A binder for this site on an Rrf2 family transcriptional regulator from Chloroflexota had to fit two kinds of surface at once. One was a helical face mixing aliphatic side chains with polar and basic ones. The other was a glycine-rich loop that offered exposed backbone and a single methionine. The chemical problem was to cover the greasy parts of both without leaving polar groups buried and unpaired.

Target sequence: MLMEITRQADYAVRAMVHLGSVPPDTRVSSAAISRAQRVPLPFLTKVIAQLVHAGLVTTSRGMGGGVALTRSPEEISLLDILEAVEGPITLNRCLMRGITCELQNTCAVHDVWAEIQKHIVEELKQVSLAYLVEAQAAKSAGKPFQLPAALMRM

Starting design, a 90-residue minibinder: MLSKEELLEMIDFNGRQARRYAEAGKIDEALAFVYVLGQFLAEIRGLEEDSPEFRELVAAFREVEERRDAESLRRFFEALDRYRARYERS

All structures and binding outcomes described here were computed by a model, not measured.

The binder's second helix lay across the site, with its first helix near target L41, P42 and T45 and its third beside the target's R61–G64 loop. Each candidate introduced one or two substitutions into the incumbent, the best design up to that point. Substitutions always refer to the binder.

## Candidate 1: L2M/N14Q

Binder L2, in the N-terminal loop, rested against target A31 and L41, while N14 in the first helix made a hydrogen bond to target T45. The pair of substitutions was computed to be strongly unfavorable, and the starting design remained the incumbent.

The model could not place this candidate reliably. Both changes kept the chemical class but added reach and flexibility, which may have spoiled the fit. Their separate effects could not be told apart.

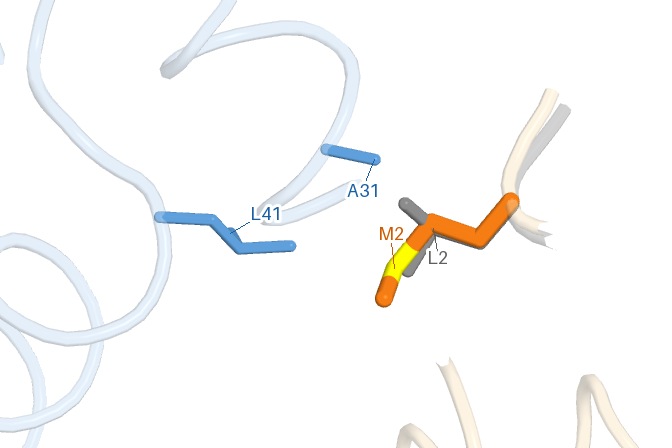
L2M is overlaid on the incumbent's pose near target A31 and L41, with the old side chain gray, the new one orange and target residues blue. Throughout, dashed lines are the polar contacts of just the one model drawn; the text goes by what most predictions agree on, which may be fewer bonds.

## Candidate 2: Q39E

Q39, in the binder's second helix, touched target G66 and formed hydrogen bonds with target S30, including its backbone. With glutamate here, the design was predicted to bind more tightly and became the incumbent.

E39 kept the hydrogen bonds and fitted against target S29 and S30. Elsewhere, binder Y35 gained contact with target T59, and binder E65 with target G62. S30 lies at the start of a helix, where free backbone NH groups and a partial positive charge often welcome a carboxylate. That probably explained the advantage over an amide of similar size.

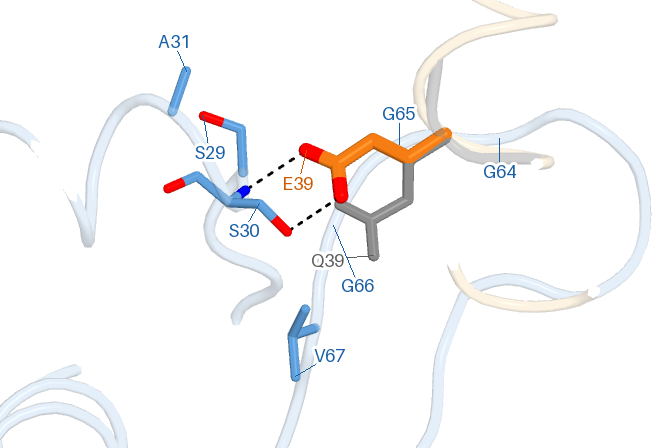
Q39E is shown with target S29, S30, A31 and the G64–V67 segment.

## Candidate 3: A32W

The methyl group of binder A32, in the second helix, sat against target A49, V52 and H53. Predicted affinity was far lower with tryptophan, so the substitution was dropped.

No dependable bound arrangement emerged. An alanine that already reaches several target residues suggests closely apposed helices, and an indole ring probably had no room between them.

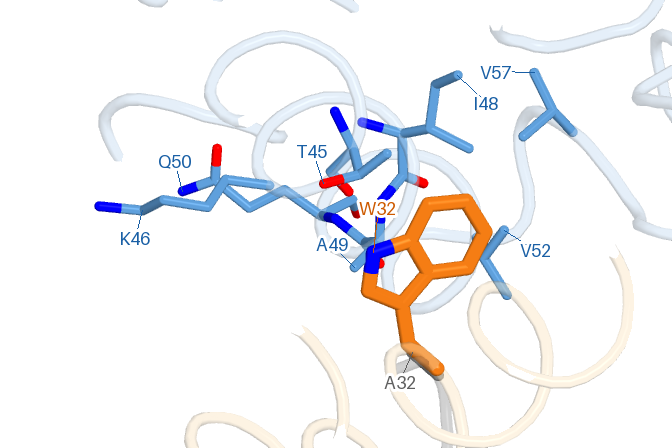
A32W is overlaid on the incumbent's pose among target residues including I48, A49 and V52.

## Candidate 4: A42G

Binder A42, further along the second helix, contacted M63 in the target's loop. The glycine candidate scored above the incumbent and replaced it, carrying Q39E/A42G forward.

G42 only grazed target M63 and G64, but binder G38, one turn away, gained a backbone-to-backbone hydrogen bond with G64. Binder E65 lost its nonpolar contact with target G62. Glycine usually costs a helix some stability, yet removing the methyl group seemingly let the two backbones approach closely enough to pair.

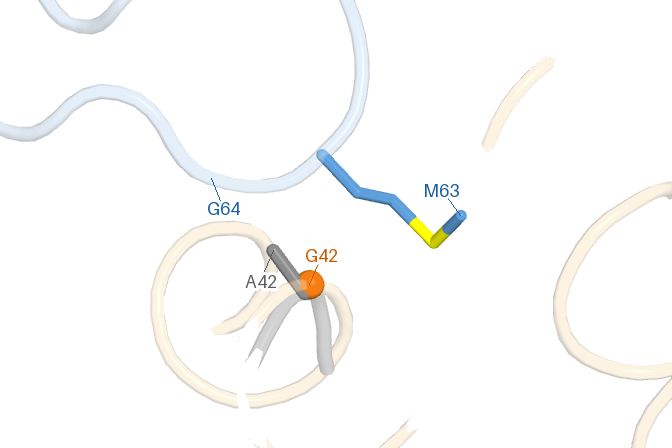
A42G is shown beside target M63 and G64.

## Candidate 5: F33Q/E65I

F33 in the binder's second helix lay over target K46 and A49, and E65 in the third helix was hydrogen-bonded to the backbone of target G62. This candidate was predicted to bind much more weakly and was set aside.

Its position on the target was uncertain. Glutamine removed an aromatic cover from the helical face, while isoleucine offered no side-chain partner for the loop's backbone. Either mismatch, or both, could have been responsible.

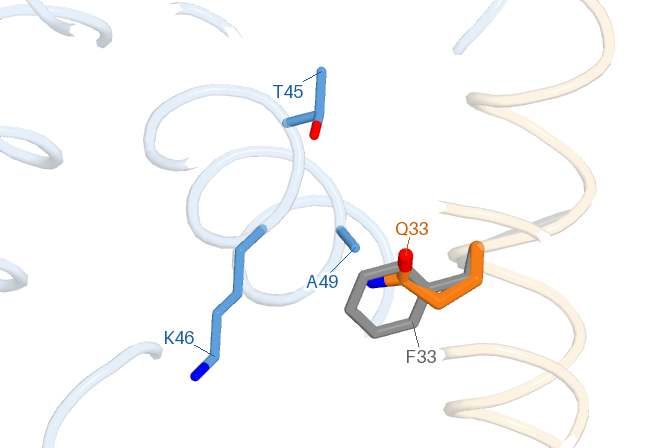
F33Q is overlaid on the incumbent's pose near target T45, K46 and A49.

## Candidate 6: R62D

Binder R62, in the third helix, made only glancing contact with target M63. Reversing its charge left predicted affinity essentially unchanged, and the incumbent kept its arginine.

D62 had no persistent partner on the target, and binder Y35 lost touch with target T59. Position 62 seemed peripheral enough for its charge to matter little.

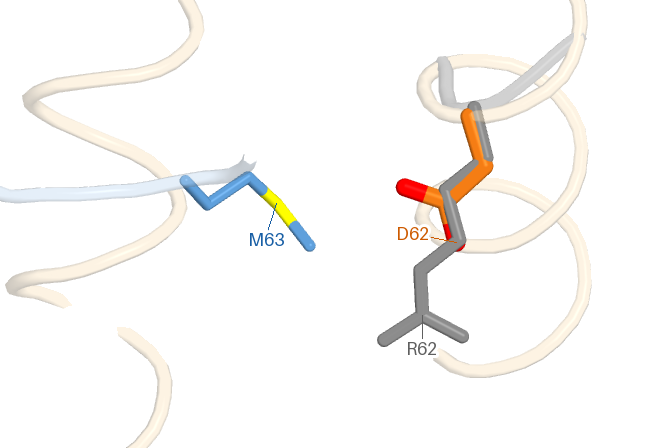
R62D is shown near target M63.

## Candidate 7: N14L

This substitution placed leucine where binder N14 had been hydrogen-bonded to target T45. The result scored far below the incumbent and was not kept.

L14 found no stable target contact. Binder F33 picked up T45, but binder L2, M10 and E29 lost their respective contacts with target L41, P42 and H53. In this background, leucine apparently gave up a polar interaction without replacing it, and the binder shifted on the site.

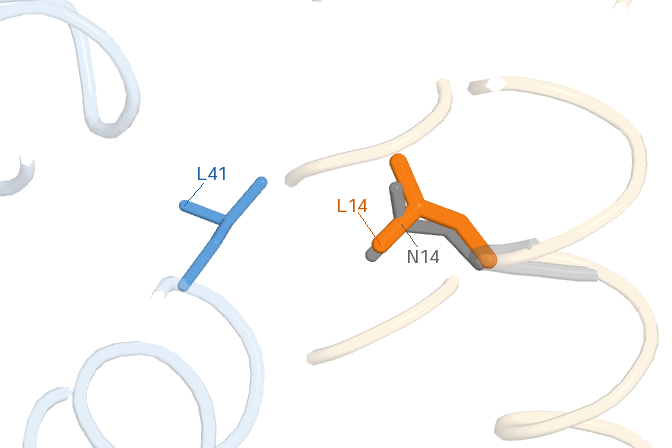
N14L is shown near target L41, with the earlier binder overlaid on the candidate's pose.

## Candidate 8: L41H/G42E

In the binder's second helix, L41 leaned on target M63, while G42 brushed M63 and G64. Changing both was computed to be highly unfavorable, leaving the incumbent in place.

The model found no convincing complex. Histidine was a more polar neighbor for the methionine, and glutamate added bulk and charge where even a methyl group had been disfavored. Both were plausible causes, but neither was tested alone.

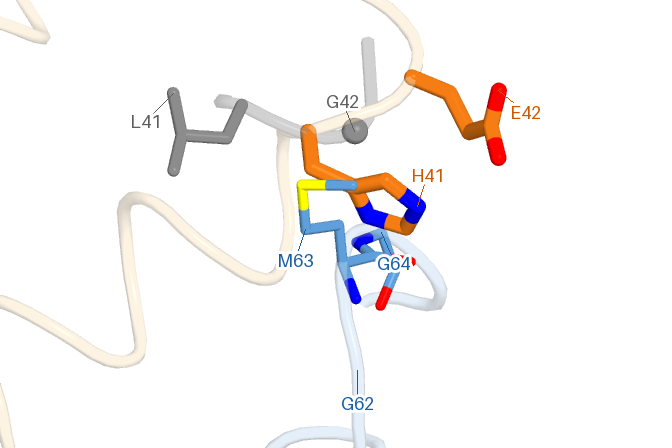
L41H/G42E is overlaid on the incumbent's pose beside target G62, M63 and G64.

## Candidate 9: M10Q

From the first helix, binder M10 reached target L41 and P42. Glutamine brought a much lower predicted affinity, and methionine was retained.

The candidate's binding mode was poorly defined. Glutamine is about as long as methionine, but its amide needs hydrogen-bond partners that leucine and proline side chains cannot supply. The patch therefore appeared to need nonpolar character as well as reach.

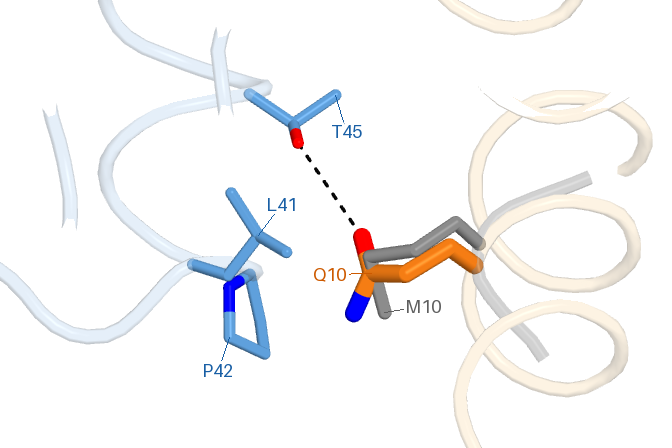
M10Q is shown with target L41, P42 and T45.

## Candidate 10: F13W

Binder F13, a turn further along the first helix, rested on target P42. The tryptophan version was predicted to bind more weakly and did not displace the incumbent.

W13 still touched P42 and even added hydrogen bonds to that residue's backbone and to target T45. These contacts did not explain the decline. The larger ring may have carried a cost in strain or desolvation, a reminder that extra hydrogen bonds need not raise predicted affinity.

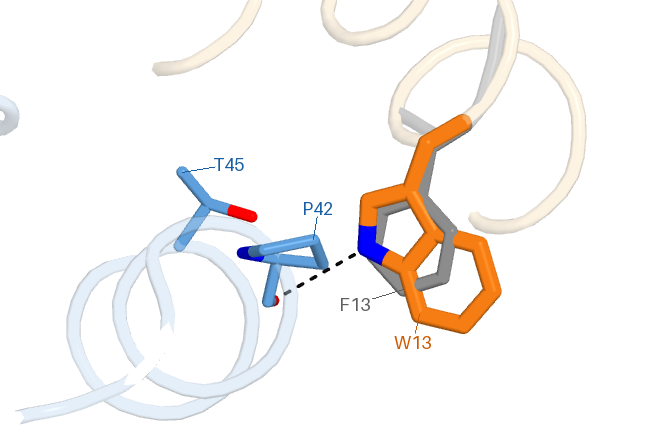
F13W is shown against target P42 and T45.

## Candidate 11: E39P/R62I

Binder E39 touched target S29, S30 and G66 and held its hydrogen bonds to S30, whereas binder R62 just skimmed target M63. The combination scored well below the incumbent, by a large margin, and was discarded.

No trustworthy placement was obtained. Proline was the likelier culprit, since it removed the carboxylate and tends to distort a helix, and position 62 had already tolerated aspartate. A contribution from isoleucine could not be excluded.

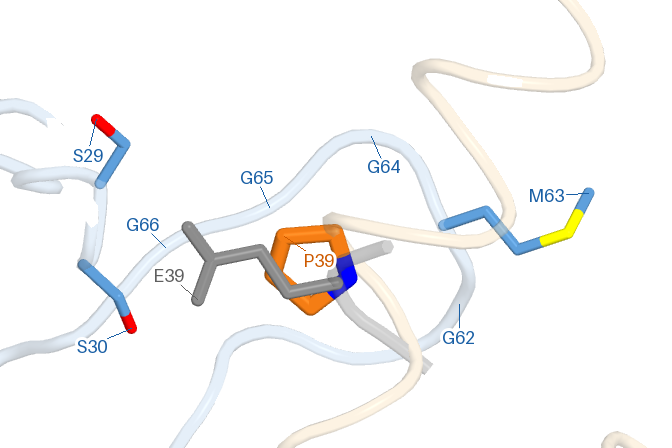
E39P is shown with target S29, S30 and the G62–G66 loop.

## Candidate 12: G38L

G38, in the binder's second helix, met target G64 through a hydrogen bond between the two backbones. Adding a leucine side chain was computed to be very unfavorable, so glycine stayed.

The model no longer docked the binder with any certainty. Leucine has the same backbone hydrogen-bonding groups, so the likely problem was steric: its side chain would have crowded the loop around target M63.

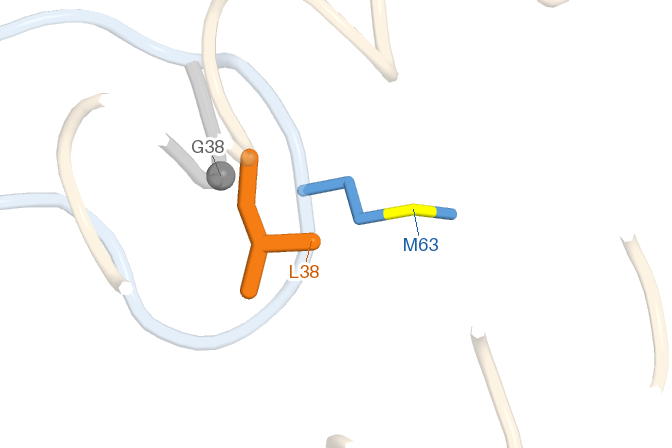
G38L is overlaid on the incumbent's pose next to target M63.

## Candidate 13: E39Y

Tyrosine replaced the binder glutamate that nestled among target S29, S30 and G66 and hydrogen-bonded to S30. Predicted affinity fell sharply, and E39 was retained.

The bound geometry was left unresolved. Although tyrosine can form hydrogen bonds, it is uncharged and carries its hydroxyl at the end of a long, rigid ring. Together with the glutamine and proline versions, this suggested a niche suited to a modestly sized acceptor, preferably an anionic one.

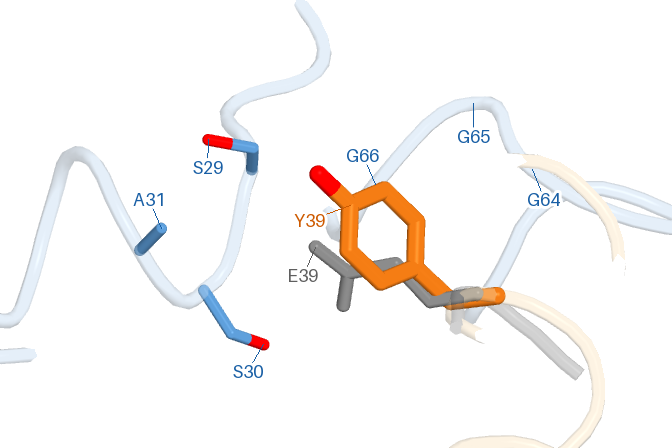
E39Y is overlaid on the incumbent's pose near target S29–A31 and G64–G66.

## Candidate 14: N14L/Y35M

Binder N14 supplied its hydrogen bond to target T45, and Y35 in the second helix lay against T59 on a target strand. This candidate was predicted to bind more tightly, and both substitutions entered the incumbent.

L14 now settled against T45, M35 kept the contact with T59, and binder F40 gained one with target L41. N14L alone had been strongly unfavorable in the same background, so Y35M changed its outcome. Perhaps the slimmer, more flexible methionine let the binder seat so that leucine could reach the threonine. Y35M was not tested alone, leaving open whether leucine helped or was merely tolerated.

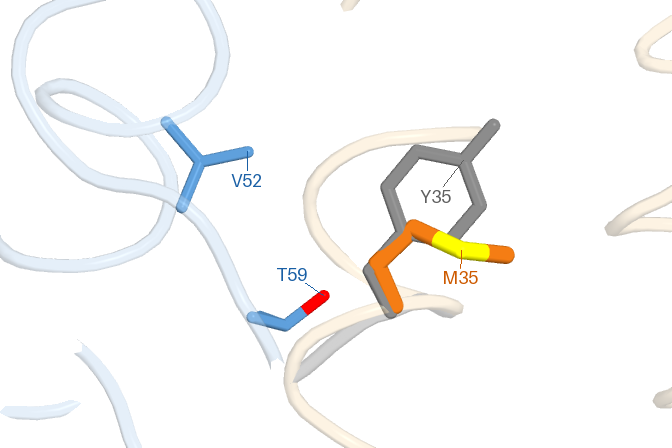
Y35M is shown with target V52 and T59.

## Candidate 15: Q17F

Binder Q17, in the first helix, lay just within reach of target K46. With phenylalanine there, the candidate scored far below the incumbent and was rejected.

The model gave no reliable complex, and the faint original contact did little to explain so large an effect. The ring may have crowded the lysine or disturbed the binder's own helices.

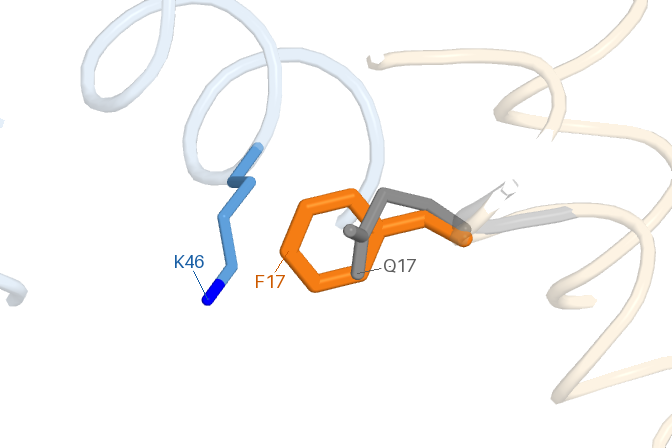
Q17F is overlaid on the incumbent's pose near target K46.

## What the target favored

The best design carried N14L/Y35M/Q39E/A42G. It had a confidently modelled interface and was predicted to bind far more tightly than the start.

Final sequence: MLSKEELLEMIDFLGRQARRYAEAGKIDEALAFVMVLGEFLGEIRGLEEDSPEFRELVAAFREVEERRDAESLRRFFEALDRYRARYERS

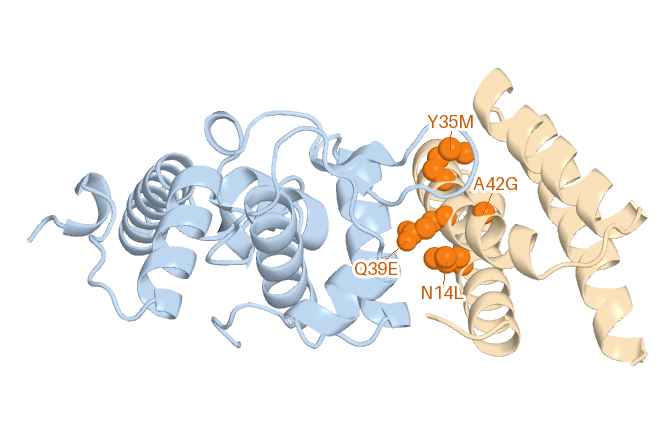
The final complex is shown with the target pale blue, the binder pale orange and the side chains that differ from the start as orange spheres.

On the target's helical face, the predictions favored closely fitted nonpolar side chains. Binder M10 and F13 covered the area around target P42, while binder A32, F33, V36 and F40 spread over the surface from target L41 to H53. Position 32 suited a small residue, and leucine at 14 was favored only alongside methionine at 35.

At target S30, the preferred partner was the carboxylate of binder E39. Beside the target's loop, the predictions favored glycine at binder positions 38 and 42, which appeared to permit backbone pairing with target G64. Binder L41, V58 and F61 provided nonpolar contact around target M63, and binder E65 hydrogen-bonded to the backbone of target G62.

The predictions argued against bulky replacements at binder positions 17, 32, 38 and 39, a larger ring at 13, and a polar amide at 10. Overall, they favored a binder that matched the greasy patches without overfilling them, offered an acid to target S30, and left room for the loop's backbone.